Side-chain replacements in a minibinder against a Streptomyces cupin

The target was a cupin type-2 domain-containing protein from Streptomyces: MISSYREAAGPRWPRGGGSMGGRQATARRPRASGGSDLTGREIVIESGQCTGWHYHDVPLMVVVTSGTLTRILDDGSVETHPAGATFVEPPGSDHVHLGRNPGSEPVVLHVTCALAEEARWSVATPAPSGARPCPCPGHAR

The starting design was a 76-residue minibinder: MFEEKEKELQKDVEKFLKKIEKSKLSLEEKIEKALKFAYKLYKKIKKLLPGASREEIREIENRLMIEIHKTILENQ

Computed backbone of the complex, before any changes:
């Protein structure tokens, strides 16, 4: 009965000089010169939920805006990031990890990356060798 | 000592931020450069502190990355 997490379309970066363009809840950006787009995403992990095991194709800058995020790495290491924490998640299939919320408050993350049009920002995986399967129902084992 | 190595990394961050603040780059360009710098900094932290515990590395990383986020991404 536990959902993993919710993703929302990221906020648009503020423009200098009083931009008056209409906001789009799901606005897709045109391809920037150089073949990648900046994106900001808000991720909400409810109490008792997790992201499932995954990796990213691009590096992420992550800010914990609310709650305390627990990250489990593919070597079994555990990282705890309270609200205000800012860190980088490295890219690559050799950096599989899981985010979870063992606390009672929602964990809210703001994630920034530069994503090429063909790249996926998140790739779900089974648990790494020797790691525990994700405990959340509906995630890959 | 980690203290001196963290000071070196702090100087790297200060130089980057001053360069960006003086630039005529757009906000989007500043953010893109900040992301690239942050990932390079992440890798440098791992390289310069091979004897530090994971917790020490995470604390140093958090202090350095907060400066980048506050200056560029919050854009105060």
């Amino acid at each position: 009965m536990i959902s993993s997490y919710r993703e929302a379309a990221g906020p648009r970066w503020p423009r200098g000089g009083g931009s008056m363009g209409g906001r789009q809840a799901t606005a897709r950006r045109p391809r920037a010169s150089g073949g990648s787009d900046l994106t900001g995403r808000e991720i909400v992990i409810e109490s008792g939920q997790c992201t499932g095991w995954h990796y990213h194709d691009v590096p992420l800058m992550v800010v914990v805006t609310s709650g305390t995020l627990t990250r489990i790495l593919d070597d079994g290491s555990v990282e705890t990031h309270p609200a205000g924490a800012t860190f980088v998640e490295p890219p690559g299939s050799d950096h599989v990890h899981l985010g979870r919320n063992p606390g009672s408050e929602p964990v809210v993350l703001h994630v920034t990356c530069a994503l090429a049009e063909e790249a996926r920002w998140s790739v779900a995986t089974p648990a790494p060798s020797g790691a525990r399967p994700c405990p959340c129902p509906g995630h890959a084992r | 000592m980690f203290e001196e190595k963290e000071k070196e990394l702090q100087k790297d961050v200060e130089k980057f931020l001053k360069k960006i603040e003086k630039s005529k780059l757009s906000l989007e360009e500043k953010i893109e450069k900040a992301l690239k710098f942050a990932y390079k900094l992440y890798k440098k932290i791992k390289k310069l502190l091979p004897g530090a515990s994971r917790e020490e590395i995470r604390e140093i990383e958090n202090r350095l990355m907060i400066e980048i986020h506050k200056t560029i991404l919050e854009n105060q």

The site lay mainly on target strands, where Met61, Val63, Phe87 and Val88 offered nonpolar surface, flanked by loop prolines and a polar stretch from Asp75 to His81. The binder met it with helices 2 and 3. All structures and binding effects described here were computed rather than measured. Each mutant was built from and compared with the incumbent, the best design up to that point.

1. The first mutant was p.Leu35Tyr/p.Tyr42Val. In helix 2, Leu35 had rested against target Thr112 and Cys113, and Tyr42 against target Val88 and Pro90. Here is what the pair did to predicted affinity: it lowered it sharply. No reliable complex emerged. Crowding at 35 or lost ring contact at 42 could have been responsible.

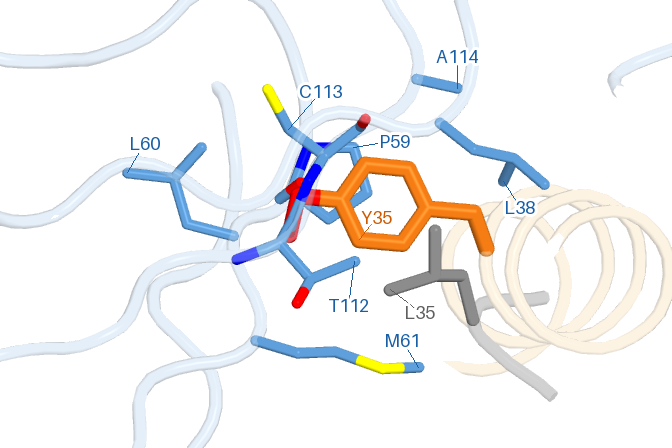
Binder p.Leu35Tyr near target Thr112 and Cys113, with the old side chain gray, the new one orange and target residues blue. The close-ups each come from a single predicted structure, whose polar contacts are dashed; the text goes by what most predictions agree on, which may be fewer bonds.

2. In p.Glu32Lys/p.Tyr42Phe, helix 2 exchanged a glutamate that grazed target Ser36 and Leu38 for lysine, and lost the hydroxyl from the ring beside target Val88 and Pro90. The predicted consequence for complex formation was a large loss. Without a dependable pose, the charge reversal and the missing hydroxyl could not be judged separately.

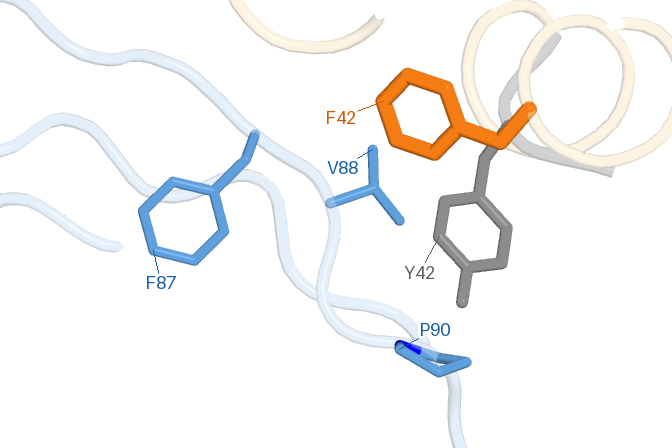
Binder p.Tyr42Phe near target Val88 and Pro90.

3. Helix 3 received p.Asn62Ser/p.Met65Tyr. Asn62 had hydrogen-bonded to the backbone of target Thr86, while Met65 lay across target Met61, Thr86 and Val88. The computed binding verdict was much worse, with no convincing placement. Serine may have been too short, or tyrosine too rigid for space that suited a flexible methionine.

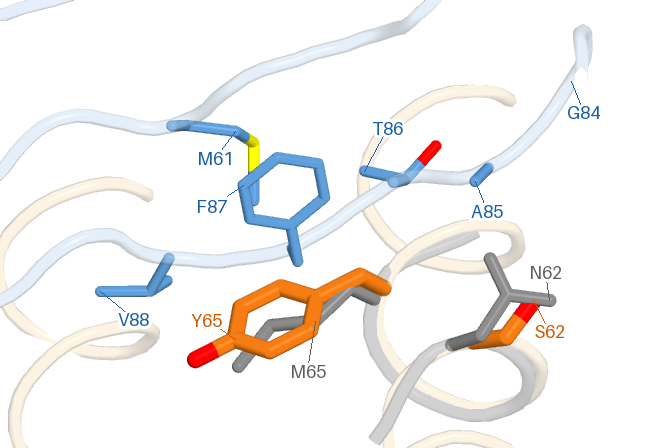
Binder p.Asn62Ser/p.Met65Tyr near target Met61, Thr86 and Val88.

4. The single replacement p.Glu61His removed a helix 3 glutamate that touched target Phe87 and hydrogen-bonded to the backbone of target Val88. It cut predicted affinity steeply and left the pose uncertain. A carboxylate readily accepts a hydrogen bond from a backbone amide, and histidine probably could not reproduce that geometry.

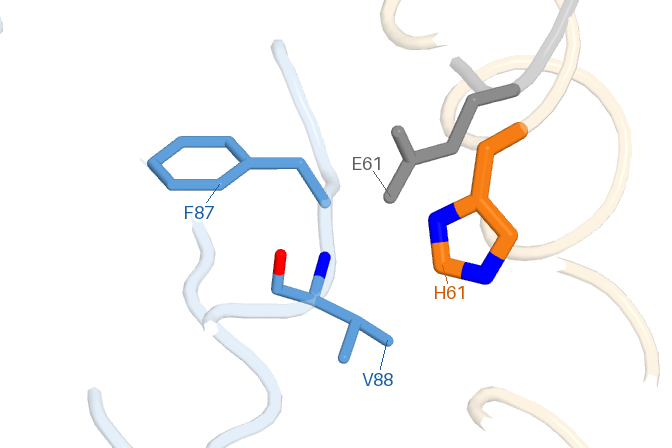
Binder p.Glu61His near target Phe87 and Val88.

5. Next came p.Leu35Phe/p.Arg54Gln. Leu35 had contacted target Thr112 and Cys113, while Arg54, in helix 3, had formed a salt bridge with target Asp75 and a hydrogen bond with target Ser77. For modelled complex formation, the result was a heavy loss. No trustworthy pose showed whether the added bulk or the removed charge mattered more.

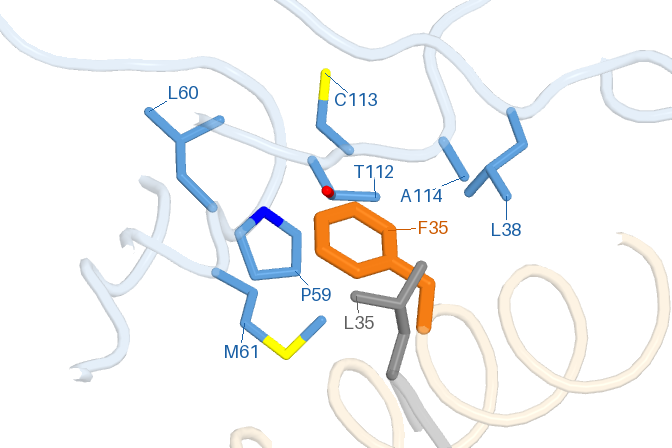
Binder p.Leu35Phe near target Thr112 and Cys113.

6. With p.Leu35Ala, the side chain against target Thr112 and Cys113 shrank to a methyl group. The verdict on predicted binding was far worse, and the binder found no secure position. Alanine probably left a gap. Alongside the less conclusive aromatic mutants, this suggested a space fitted to leucine.

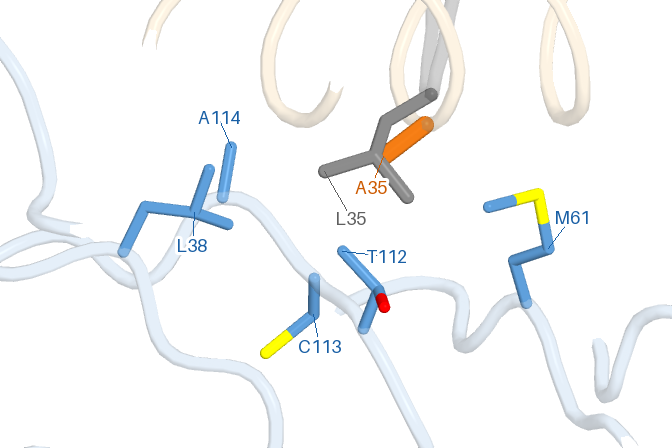
Binder p.Leu35Ala near target Thr112 and Cys113.

7. The replacement p.Ile31Asp put a charge where helix 2 had touched target Trp13 and Leu38. Its effect on predicted affinity was a large drop. The pose shifted, and Asp31 paired with target Arg29 while still touching target Leu38. Binder Arg58 gained a salt bridge to target Glu79 but approached the like-charged target Arg71. Binder Glu28 lost its contacts with target Arg29 and Leu38, and binder Leu35 left target Thr112. New ion pairs apparently did not repay the disturbed packing.

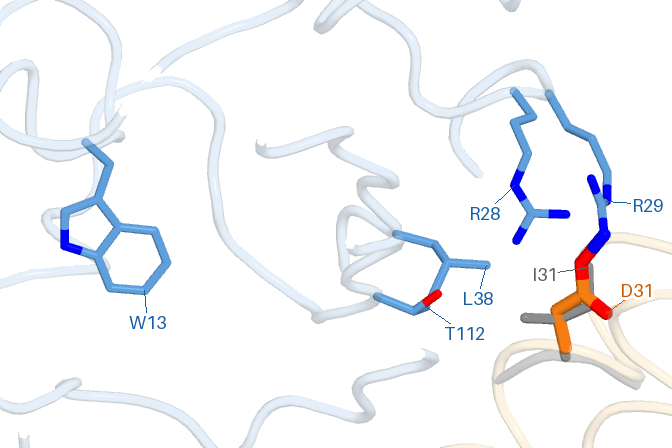
Binder p.Ile31Asp near target Trp13, Arg29 and Leu38.

8. In p.Tyr39Glu, glutamate replaced the helix 2 ring lying against target Pro59, Pro90 and Pro91. The computed consequence was a major loss of complex formation, with no credible pose. Aromatic faces stack well on proline rings, which a carboxylate probably could not imitate.

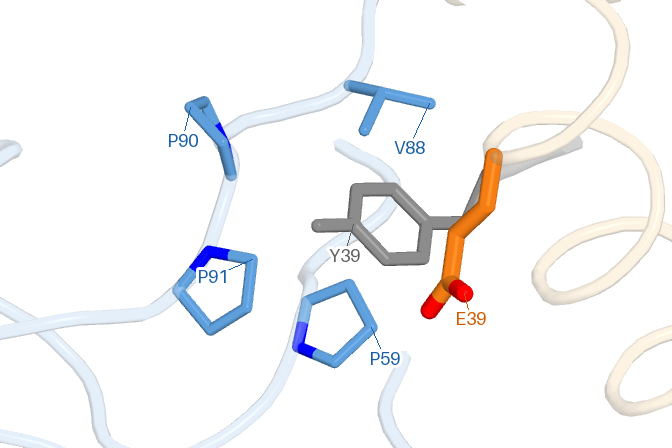
Binder p.Tyr39Glu near target Pro59, Pro90 and Pro91.

9. The mutant p.Glu61Thr/p.Asn62Thr altered the residues that hydrogen-bonded to the target backbone at Val88 and Thr86, respectively. Binding was predicted to be much worse, and the complex was unresolved. Threonine is short and branches near the backbone, so it may have missed either bond or strained the helix.

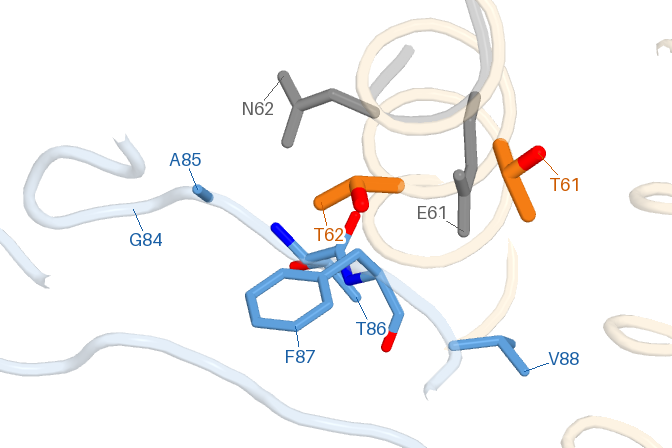
Binder p.Glu61Thr/p.Asn62Thr near target Thr86, Phe87 and Val88.

10. In p.Glu28Asp/p.Glu61Arg, the first replacement shortened a helix 2 residue that paired with target Arg29 and touched target Leu38. The second reversed the charge beside target Phe87 and Val88. Together they greatly lowered predicted affinity, giving no reliable pose. Arginine cannot accept a backbone hydrogen bond through its side chain, a plausible but unisolated cause.

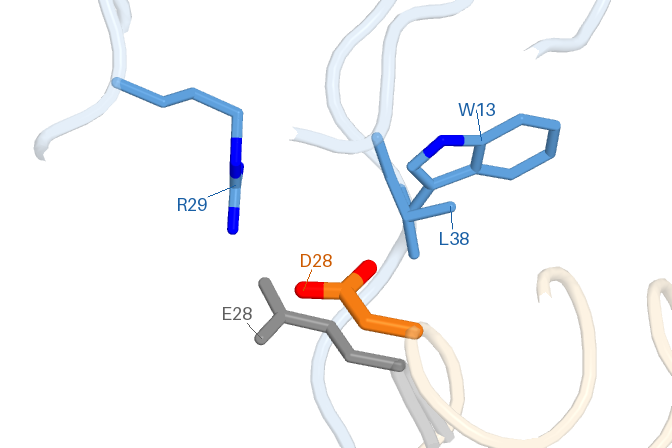
Binder p.Glu28Asp near target Arg29 and Leu38.

11. The replacement p.Arg58Gln neutralized a helix 3 residue resting on target Glu79 and His81. The predicted consequence for complex formation was a gain, and this mutant became the incumbent. Gln58 kept both contacts and added a hydrogen bond to the backbone of target Thr80, while binder Arg54 settled against target Glu79. Binder Glu28 lost target Arg29, and binder Ile31 lost target Trp13. An amide, able to donate and accept hydrogen bonds, seemed to suit this strand better.

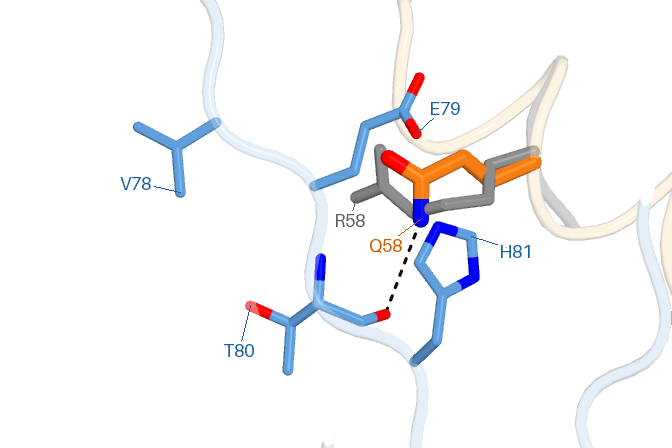
Binder p.Arg58Gln near target Glu79, Thr80 and His81.

12. Then p.Gln58Ser shortened the side chain that reached target Glu79, Thr80 and His81. The modelled binding verdict was far worse. Ser58 held no lasting contact, the pose moved, and binder Glu28 left target Leu38. Polarity was apparently insufficient without reach.

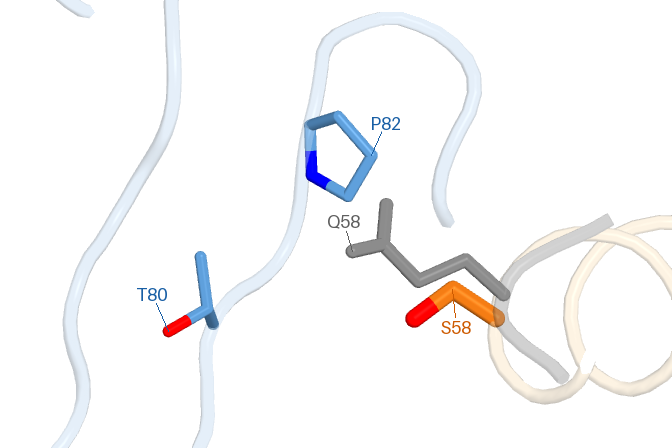
Binder p.Gln58Ser near target Thr80 and Pro82.

13. The pair p.Tyr42Phe/p.Arg54Lys changed the ring on target Val88 and Pro90 and the arginine that engaged target Asp75, Ser77 and Glu79. It lowered predicted affinity severely. The binder adopted a different pose, with Phe42 on target Thr65 and His110 and Lys54 lacking a stable partner. Keeping a ring and a positive charge was not enough, so the hydroxyl, the guanidinium group or both may have mattered.

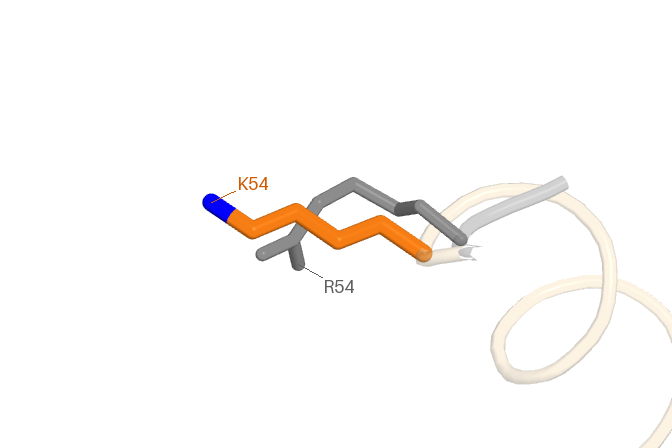
Binder p.Arg54Lys, with no target residue close enough to be drawn.

14. The replacement p.Tyr39Glu was tried again, now alongside Gln58, removing the ring from target Pro59, Pro90 and Pro91. The computed result was again a large loss, without a dependable complex. The bond gained by Gln58 apparently could not offset the missing proline contacts.

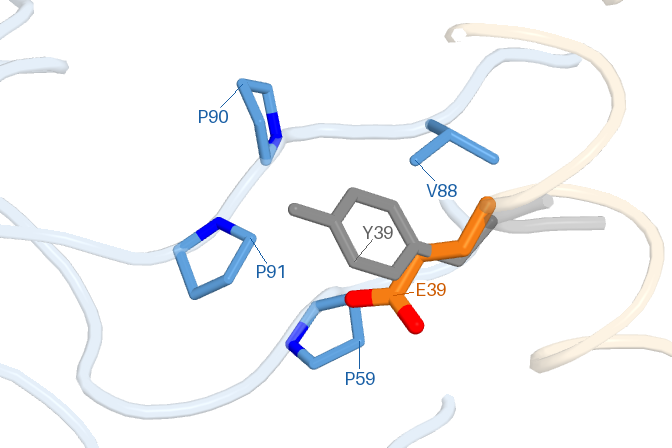
Binder p.Tyr39Glu beside target Pro59, Pro90 and Pro91.

15. In p.Ala38Asn/p.Arg54Gln, a helix 2 alanine that just brushed target Val88 grew larger and polar, and the partner of target Asp75 and Glu79 lost its charge. The verdict on predicted binding was much worse, with no settled pose. Lost salt bridges or a poorly accommodated asparagine could explain it.

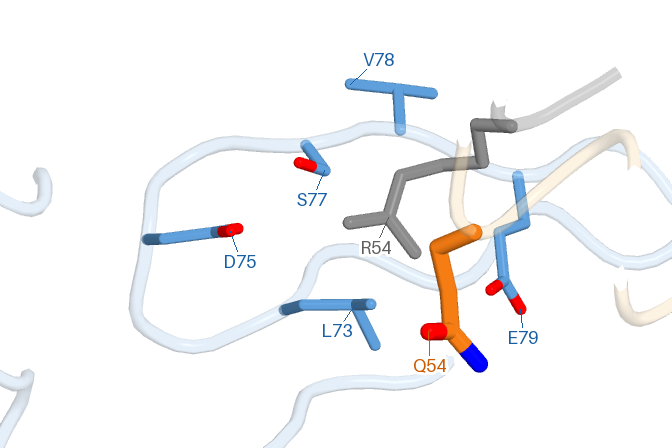
Binder p.Arg54Gln near target Asp75, Ser77 and Glu79.

16. The mutant p.Arg54His/p.His69Ile changed the same arginine and a helix 3 histidine lying on target Val63. Predicted affinity fell steeply, and no convincing complex formed. Histidine is shorter than arginine and mostly neutral, so it probably served the target's acids poorly, although isoleucine may have contributed.

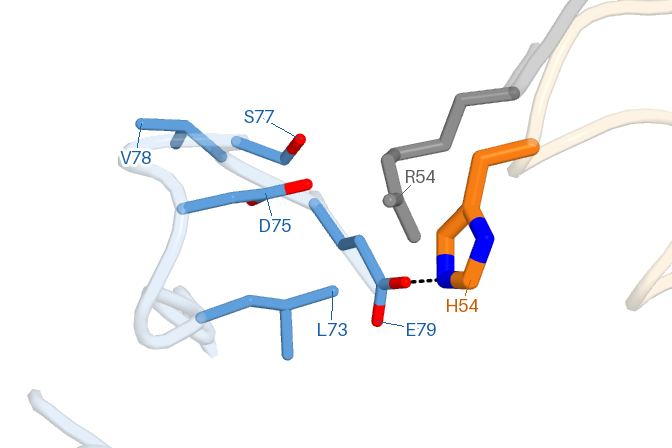
Binder p.Arg54His near target Asp75, Ser77 and Glu79.

17. With p.Tyr39Val, a small nonpolar side chain replaced the ring on target Pro59, Pro90 and Pro91. Modelled complex formation suffered a large loss, and the pose was indeterminate. Since valine fared poorly just as glutamate had, the prolines seemed to need a broad ring rather than hydrophobicity alone.

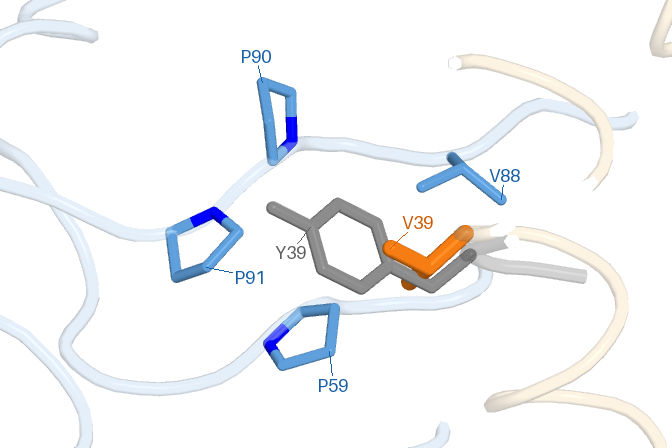
Binder p.Tyr39Val near target Pro59, Pro90 and Pro91.

18. In p.Leu27Asn/p.Glu61Arg, Leu27 of helix 2 had no persistent target contact, whereas Glu61 engaged target Phe87 and Val88. The computed binding verdict was far worse, with no trustworthy placement. Loss of the glutamate was the likelier cause, given the histidine result, but an effect of Asn27 on the fold remained possible.

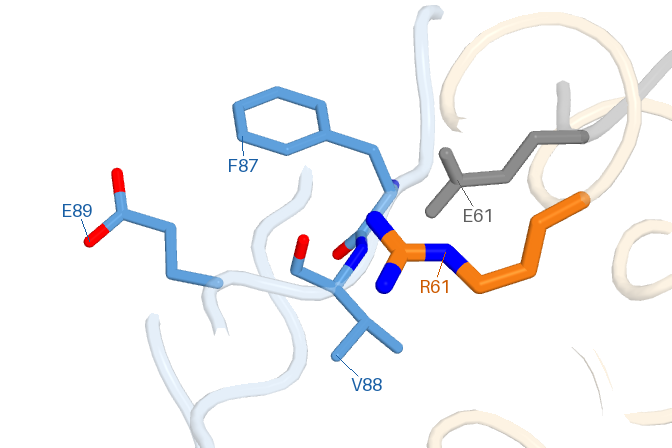
Binder p.Glu61Arg near target Phe87 and Val88.

19. The pair p.Glu32Lys/p.Leu73Phe changed a glutamate that skimmed target Leu38 and a helix 3 leucine that by then had no lasting target contact. It raised predicted affinity and became the incumbent. Lys32 formed a salt bridge with target Asp37 and lay against target Leu38, while Phe73 reached target Met61 and Thr112. Binder Glu28 gained a hydrogen bond to target Ser36, and binder Met65 and His69 added contacts with target Phe87 and Thr86, respectively. Charge matching and fuller packing may both have helped, but neither was tested alone. The result also cast suspicion on p.Tyr42Phe in mutant 2.

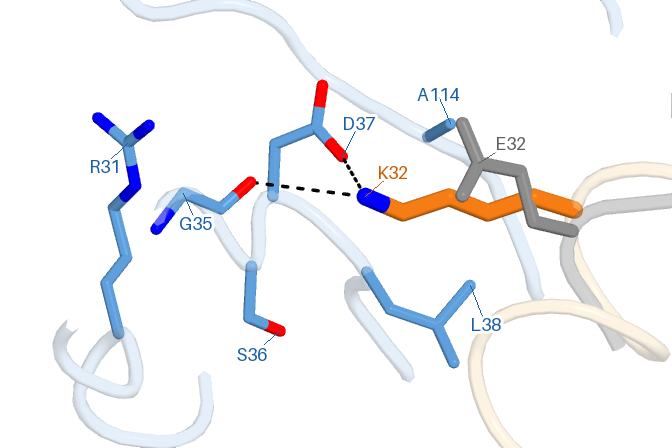
Binder p.Glu32Lys near target Asp37 and Leu38.

The best design carried p.Glu32Lys/p.Arg58Gln/p.Leu73Phe and was predicted to bind better than the start, with a confidently modelled interface: MFEEKEKELQKDVEKFLKKIEKSKLSLEEKIKKALKFAYKLYKKIKKLLPGASREEIQEIENRLMIEIHKTIFENQ

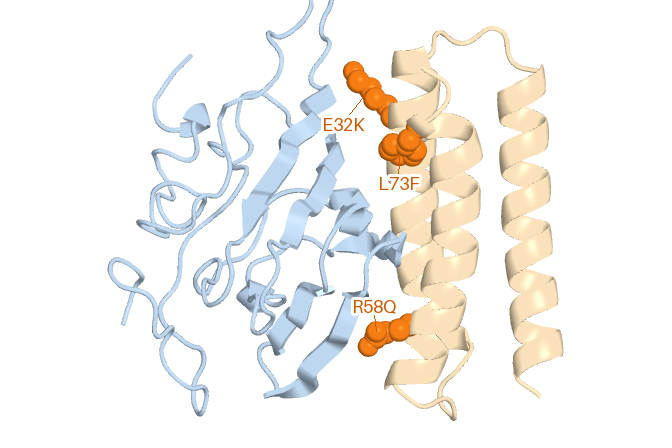
The final complex, with the target pale blue, the binder pale orange and side chains differing from the start as orange spheres.

On binder helix 2, the predictions favored nonpolar Ile31 against target Leu38, medium-sized Leu35 against target Thr112 and Cys113, and the broad ring of Tyr39 on the target prolines. On helix 3, they favored Glu61 and Gln58, whose polar tips reached the target backbone at Val88 and Thr80. Single replacements supported these choices.

Evidence from paired replacements was weaker. It favored keeping binder Tyr42 on target Val88 and Pro90, Arg54 by target Ser77 and Glu79, and flexible Met65 over target Met61. It also favored adding positive Lys32 by target Asp37 together with aromatic Phe73 by target Met61 and Thr112. The predictions argued against charges at binder positions 31 and 39, smaller side chains at 35, 39 and 58, and giving up the glutamate at 61.